How can a small helical protein grip a surface where a few hydrophobic side chains lie among histidines, amides and positive charges? It has to cover the nonpolar patches without stranding polar groups away from water. That was the problem posed by this site on an Imm-5-like domain-containing protein from the Terrabacteria group. Nothing here was measured; all structures and binding effects were computational predictions.

Target sequence: MKTIDRKVGRHVSEDIYHSVETKLHRGNQILFDQESECLRGLIDLMGGQKHRTLVMWAFECAQAPLTILKARYPLEDRPGNALKAAAVWARGDIKMPEAKRAILDAHAFAKEIVNPVDIALVHAVGQAASTVHVATHALGLPFYELTSIVFEQGIDGFRDAVSVKINEYHKRLTYWQIHIDDVARPWAPFLLDGTNQKNRNLRSQTDDARRTQRKDRTGTDQR

Starting binder, a helical minibinder of 93 residues: SEEEEDKKELKEDIEELEELHKEFLKYAKKFDKLRKNGEDYSKYRKKALKVFKKILDVFPEIYFFQPYANEDEQDLMNDVYRDLKKYGEELEE

Predicted structure:
Amino acid sequence: MKTIDRKVGRHVSEDIYHSVETKLHRGNQILFDQESECLRGLIDLMGGQKHRTLVMWAFECAQAPLTILKARYPLEDRPGNALKAAAVWARGDIKMPEAKRAILDAHAFAKEIVNPVDIALVHAVGQAASTVHVATHALGLPFYELTSIVFEQGIDGFRDAVSVKINEYHKRLTYWQIHIDDVARPWAPFLLDGTNQKNRNLRSQTDDARRTQRKDRTGTDQR
Amino acid sequence: SEEEEDKKELKEDIEELEELHKEFLKYAKKFDKLRKNGEDYSKYRKKALKVFKKILDVFPEIYFFQPYANEDEQDLMNDVYRDLKKYGEELEE
Repeated sequence: MKTIDRKVGRHVSEDIYHSVETKLHRGNQILFDQESECLRGLIDLMGGQKHRTLVMWAFECAQAPLTILKARYPLEDRPGNALKAAAVWARGDIKMPEAKRAILDAHAFAKEIVNPVDIALVHAVGQAASTVHVATHALGLPFYELTSIVFEQGIDGFRDAVSVKINEYHKRLTYWQIHIDDVARPWAPFLLDGTNQKNRNLRSQTDDARRTQRKDRTGTDQR
Repeated sequence: SEEEEDKKELKEDIEELEELHKEFLKYAKKFDKLRKNGEDYSKYRKKALKVFKKILDVFPEIYFFQPYANEDEQDLMNDVYRDLKKYGEELEE
């Protein structure tokens, strides 16, 4: 129990980055999840969004990691191809199996990378692209992009950079929330279905987060 | 729902990963013990490397479904990642 340091006006156990630091010390490859206190506001905001809003937000936010990856790996097309395939999928011009292939190829590129910052950026791009499938995938973008920032800045320097990025996520998500119904673009029909877009609980809870899924469904998906 | 189907697929992938992880550790630990004792480790090096490659083949699909992972599933993914790093350089020599 850490109760002796009262000069900060809060208990040390309420540090919103404590779980991030714990995961960094353990050597985890992903440092954020649905329970990260620093993401509570963002995750709540995301849970109230239309699927299309999260798709546009994720595609826009993914441009930052993609730009870094293109600069560092100029001959590598897999991360960019995943976002291109996702955009075509979101329009309804291809189906999930083709787009998922491109996204899996992007994630597979991580096997060829040594730098953990760049590995996390690859996965952030892949998660952004897969947001077309189910809105929950949008969570993966910040989980991995913020992980890349922690790895780059280190234990003593990450807090300000993470805070700035989270604020940017909020601002851009609010923008897309306001403007999504004014966007004139083609959308796959499943992205226009309102029943997929309300009151998501995006935070994990141990007892009710478990489901199983047969893989053979993806070959016959009408979406 | 699509999300419920995805969680089922993740669960199956995690179960496969858990089995591969146990198999990898069995061979990797034996490899490491024999190597440290100066004994012939070549059999267990080959076995560990075969499982290592299978684990790498499962990971892209797990990353695809990662946002659905609960704390225990995330812990397994991270345990596997750390174990592959712990043994990986010596196995690939």

Each design was made from, and compared with, the best so far, called the template. The first carried E2L, replacing a helix 1 glutamate that formed a salt bridge with target R223. Predicted affinity decreased. The binder sat differently, with its leucine only grazing target R200 and N201, so the charge pair may have helped position this version.

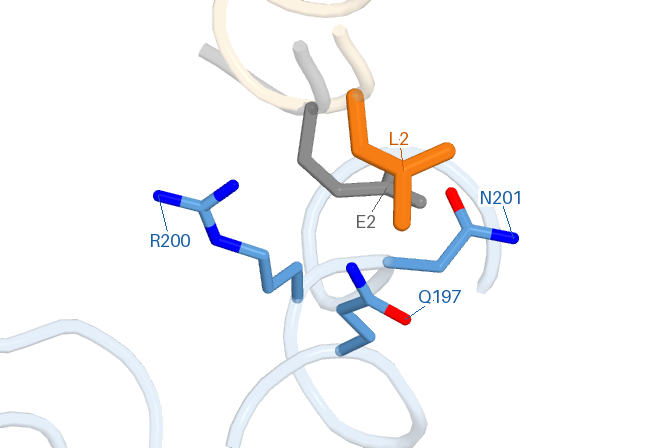
E2L near target Q197, R200 and N201, with the old binder superposed on the new pose; close-ups show old side chains in gray, new ones in orange and target residues in blue. Only one of the repeated predictions is pictured each time, with dashes for its possible hydrogen bonds; the text goes by what most predictions agree on, which may be fewer bonds.

E5L replaced a helix 1 glutamate that just brushed target T212. It was predicted to be neutral and was not kept. The binding mode changed, and the leucine found no lasting partner.

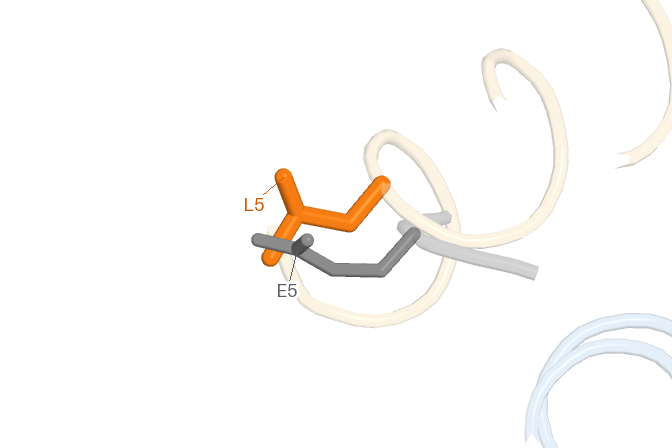
E5L, with the old binder superposed on the new pose and no target residue close enough to draw.

K8H+E12A+Q74K altered helices 1 and 3. Binder E12 had paired with target R214, while K8 lightly touched target R211 and Q74 skimmed target D33 and Q34. The design scored far below the template. It could not be placed reliably; losing the salt bridge may have contributed, but the three effects were inseparable.

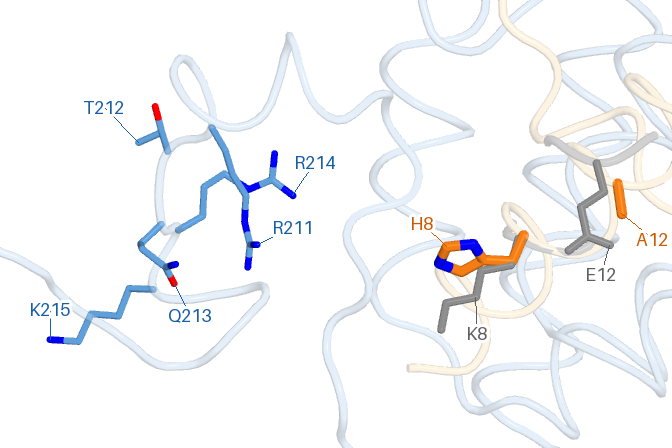
K8H and E12A beside target R211 through K215.

D6K reversed the charge of a helix 1 aspartate that lay against target H133 and hydrogen-bonded to it. Predicted affinity fell sharply, and no convincing complex emerged. Lysine is longer and cannot accept a hydrogen bond, which probably made it a poor partner for that histidine.

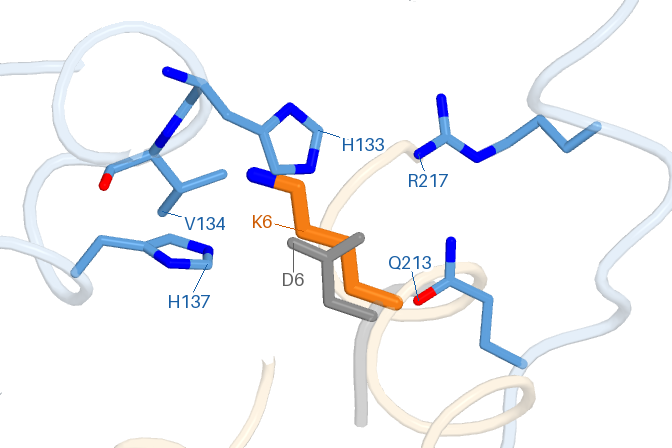
D6K superposed on the earlier pose, near target H133, H137 and R217.

Y63D replaced a helix 2 tyrosine that hydrogen-bonded to target Q29 and rested against Q29, H107, H123 and Y144. The modelled interface improved, and this became the template. The aspartate kept the contacts with both histidines and a backbone hydrogen bond to target Q127. Binder P60 and E61 gained packing on target H107 and L104, respectively, although binder D57 lost its salt bridge to target K111. A smaller, acidic residue may have let the helix settle better against this histidine-rich surface.

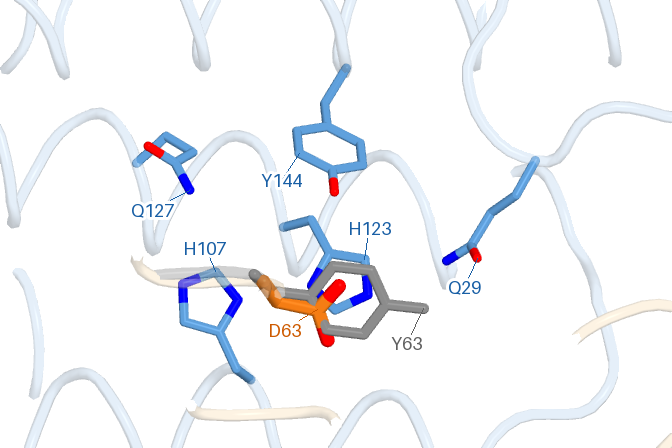
Y63D among target Q29, H107, H123, Q127 and Y144.

K8R+D63L+N78L touched all three helices. Binder K8 had been close to the like charge of target R214, D63 lay against target H107 and H123, and N78 contacted target N28 and the Q29 backbone. The combination was predicted to be strongly deleterious. No dependable pose resulted, though putting two leucines in polar surroundings was a plausible cause.

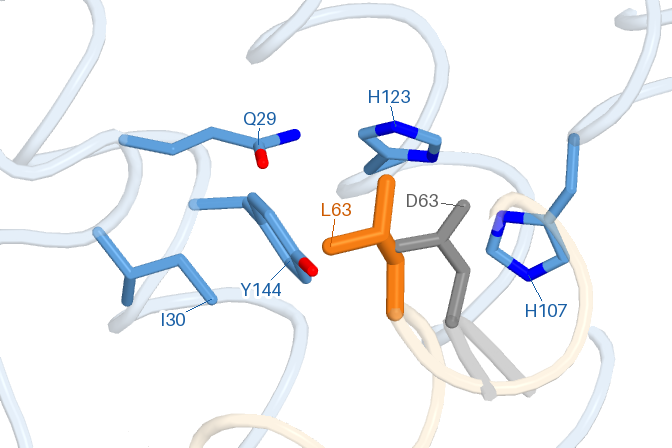
D63L superposed on the earlier pose, near target Q29, H107 and H123.

E5L was then tried on the Y63D template, where the glutamate grazed target K215. The design scored above the template and replaced it. The leucine made only glancing contact with target R217, and hydrogen bonds to target Q34 and D207 disappeared, so the contacts did not explain the gain.

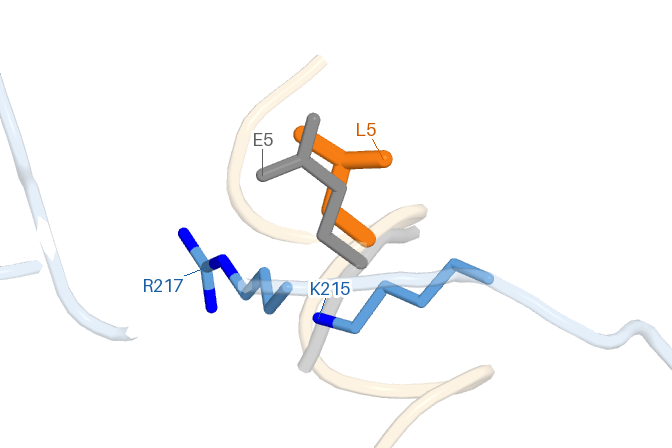
E5L near target K215 and R217.

P60T replaced a helix 2 proline nestled against target H107 and A108. The modelled interface deteriorated markedly. Threonine contacted target L104 and A108 and hydrogen-bonded to K111, but binder F59 left that lysine, and hydrogen bonds from binder F64 to target Q127 and binder R82 to target N28 were lost. In this background, the losses apparently outweighed the new bond.

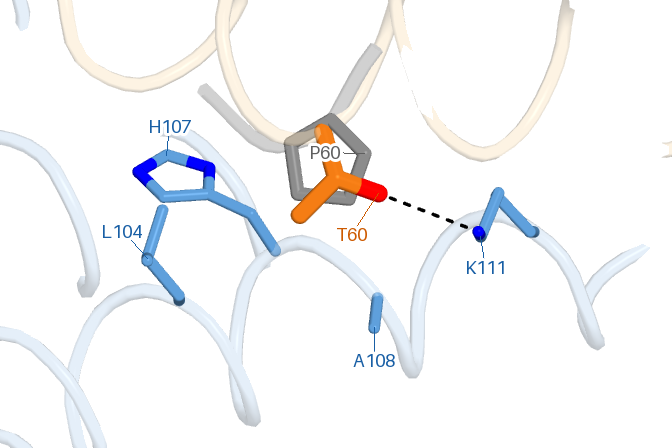
P60T beside target L104, H107, A108 and K111.

L5Q+P60N+P67Q changed the leucine near target R217, the proline on target H107 and A108, and another helix 2 proline on target Q127. Predicted affinity dropped steeply. Without a trustworthy pose, no single mutation could be blamed.

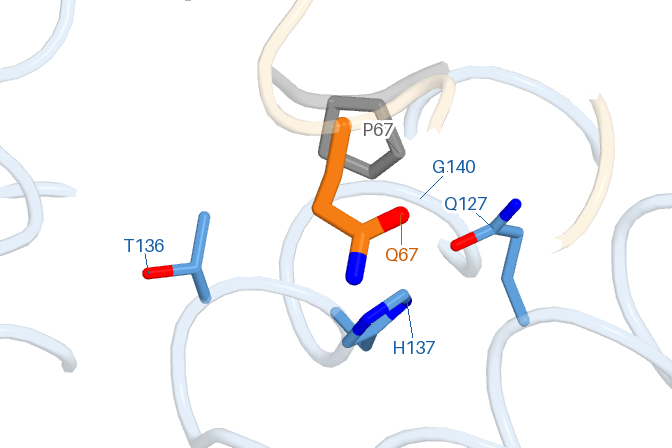
P67Q superposed on the earlier pose, near target Q127, T136 and H137.

P60T+N78D+Y81V combined replacement of the proline on target H107 and A108 with changes in helix 3, where N78 engaged target N28 and Q29, and Y81 covered that glutamine. It scored far below the template. The binder shifted, its threonine packing only on target L104. The aspartate retained both partners, but valine hardly reached target Q29, so reduced packing may have contributed.

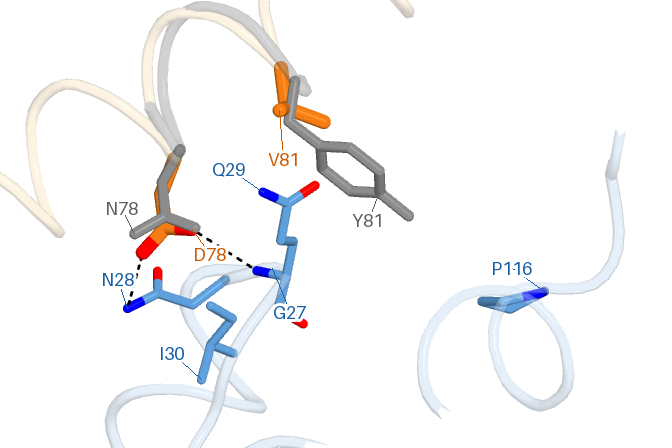
N78D and Y81V near target G27, N28, Q29 and I30.

In L56V+F64E+R82H, the helix 2 leucine had touched target K111, and the phenylalanine had filled a pocket lined by target M96, K100, I103, L104, S130, H133 and H137. The helix 3 arginine had engaged target R26 through N28. Predicted affinity decreased greatly. In a shifted pose, valine had no stable contact, histidine bonded to the target G27 backbone, and glutamate missed much of the pocket. Trading a buried ring for a charge was the likeliest cost, although it was not tested alone.

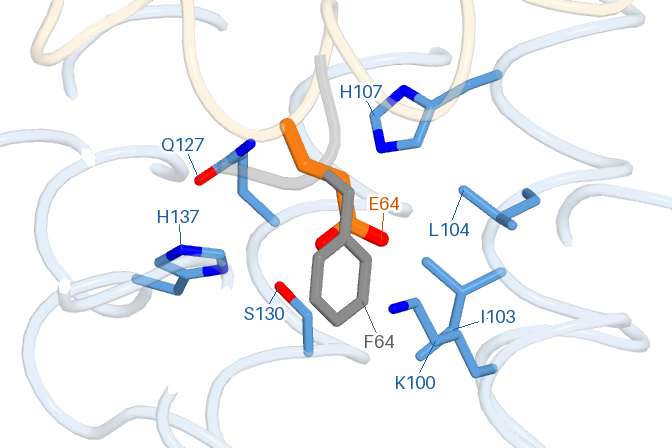
F64E among target K100, I103, L104, H107 and H137.

E2L returned on a template whose glutamate paired with target R217 and R223, touched H133 and lay near the like charge of D221. It was predicted to be neutral, and the template stayed. Leucine lay against target H133, V134, T220 and R223, perhaps repaying the lost salt bridges with packing.

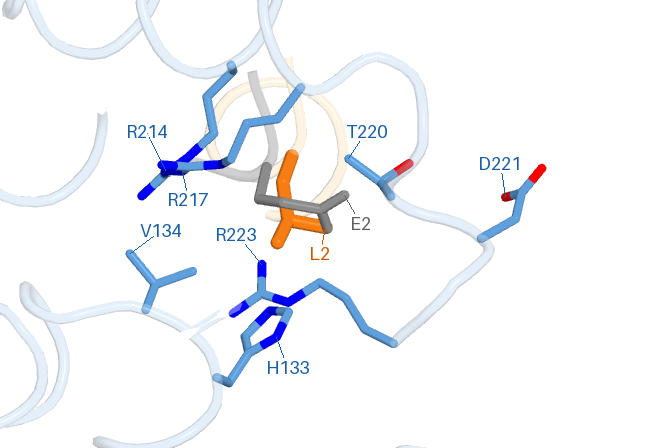
E2L near target H133, V134, R217, T220 and R223.

P60T+P67V replaced both helix 2 prolines, the first on target H107 and A108, the second on target Q127. The modelled interface improved, and both mutations were carried forward. Threonine now spanned target L104, H107 and A108, valine reached target T136, H137 and L139, and binder D6 gained a hydrogen bond to target H137. Since P60T alone had scored far below the same template, P67V made the difference, possibly by seating the helix against a new nonpolar patch. Whether valine needed the threonine was untested.

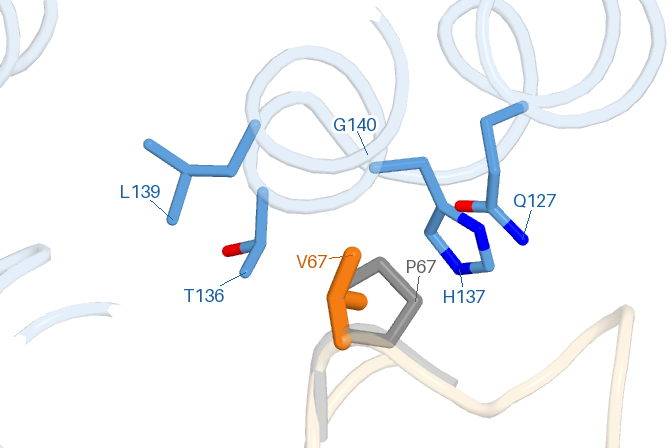
P67V beside target Q127, T136, H137 and L139.

E9W replaced a helix 1 glutamate in faint contact with target R217. The mutation was predicted to be highly deleterious. Tryptophan merely brushed target R203, and the binder moved, losing the salt bridge from its D6 to target R217 and the packing of its T60 on target H107. The bulky ring seemed to disturb the fit without finding a pocket.

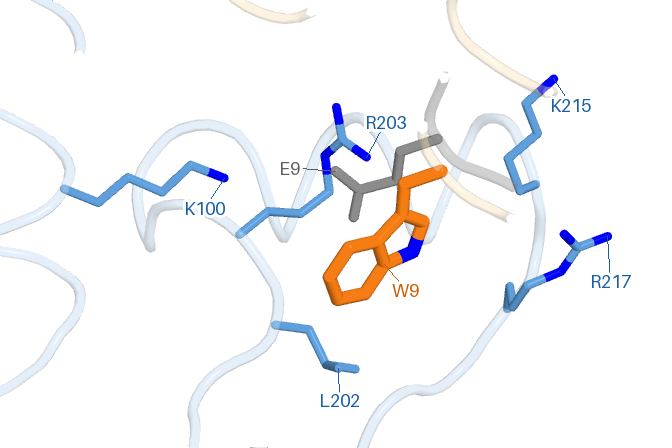
E9W near target K100, R203 and R217.

K11R+V67L changed a helix 1 lysine with no regular partner and the valine on target T136, H137 and L139. This scored far below the template and gave no reliable complex. Leucine may have been too large for the valine's niche, though the arginine could not be excluded as a cause.

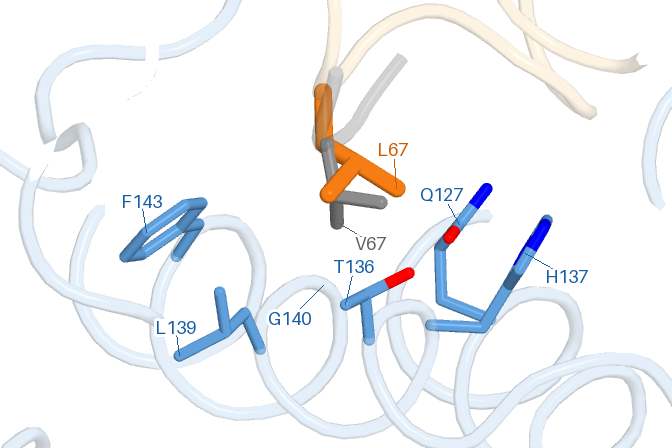
V67L near target T136, H137, L139 and F143.

E2L+K29E+F59L replaced the glutamate paired with target R217 and R223, along with residues in helices 1 and 2 that lacked persistent target contacts. Predicted affinity increased, making this the template. Binder L2 rested on target V134 and R223, binder L59 grazed target K111, and binder E29 remained unengaged. A salt bridge also appeared between binder E71 and target K23. E2L alone had never helped, so its companions or the changed background probably mattered.

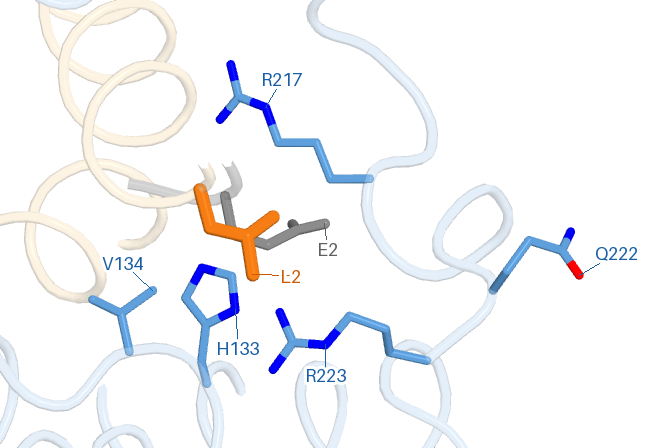
E2L beside target H133, V134, R217 and R223.

E3H+T60E replaced a helix 1 glutamate hydrogen-bonded to target T136 and the threonine on target L104, H107 and A108. Predicted affinity decreased sharply, and the binder's position became uncertain. Burying a carboxylate, losing the hydrogen bond, or both could have been responsible.

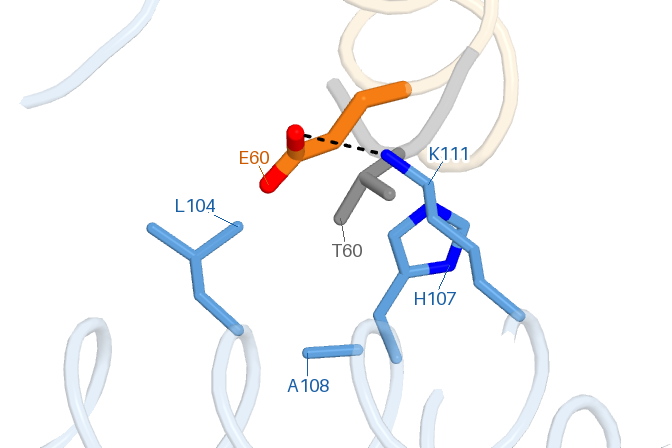
T60E near target L104, H107, A108 and K111.

E61H changed a helix 2 glutamate that lightly touched target K100 and L104. It scored about level with the template and was not adopted. Histidine hydrogen-bonded to that lysine and packed against the leucine, apparently offering no more than the acid had.

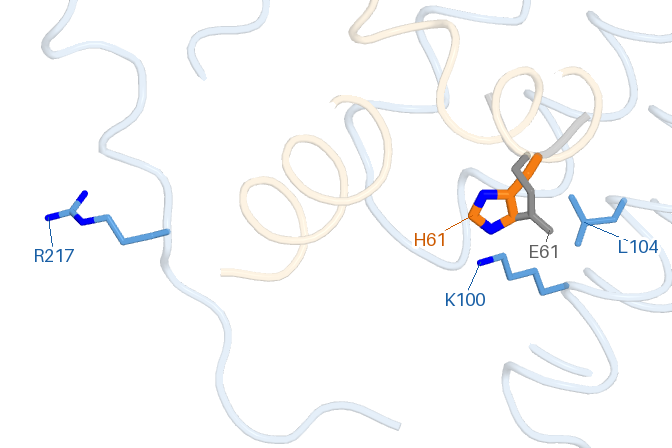
E61H beside target K100, L104 and R217.

The best design overall was therefore E2L+E5L+K29E+F59L+P60T+Y63D+P67V, which scored far above the start and had a confidently modelled interface.

Its sequence: SLEELDKKELKEDIEELEELHKEFLKYAEKFDKLRKNGEDYSKYRKKALKVFKKILDVLTEIDFFQVYANEDEQDLMNDVYRDLKKYGEELEE

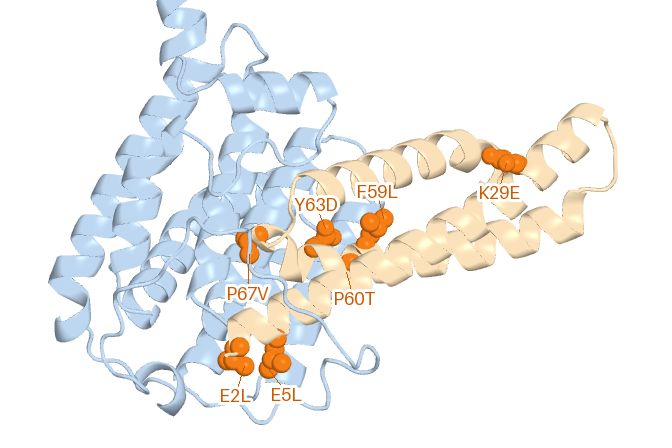
The whole final complex, with the target pale blue, the binder pale orange and side chains that differ from the start as orange spheres.

The predictions favored an interface centred on binder helix 2: an aromatic F64 in the pocket around target I103 and L104, a small acidic D63 beside target H107, H123 and K111, and a compact hydrophobic V67 against target H137 and L139. Threonine at binder position 60 was favored only alongside that valine. On helix 1, the acids E3 and D6 hydrogen-bonded to target T136 and to H133 and H137, respectively, while binder E9 paired with target K100. On helix 3, the polar N78 and aromatic Y81 met target N28 and Q29, though neither was tested alone. The value of leucines at binder positions 2 and 5 depended on background.

The predictions argued against a positive charge at binder position 6 and a bulky ring at 9. Less certainly, because the evidence came from combined mutations, they also disfavored a charge at 60 or 64, leucine at 63 or 78, and side chains longer than valine at 67.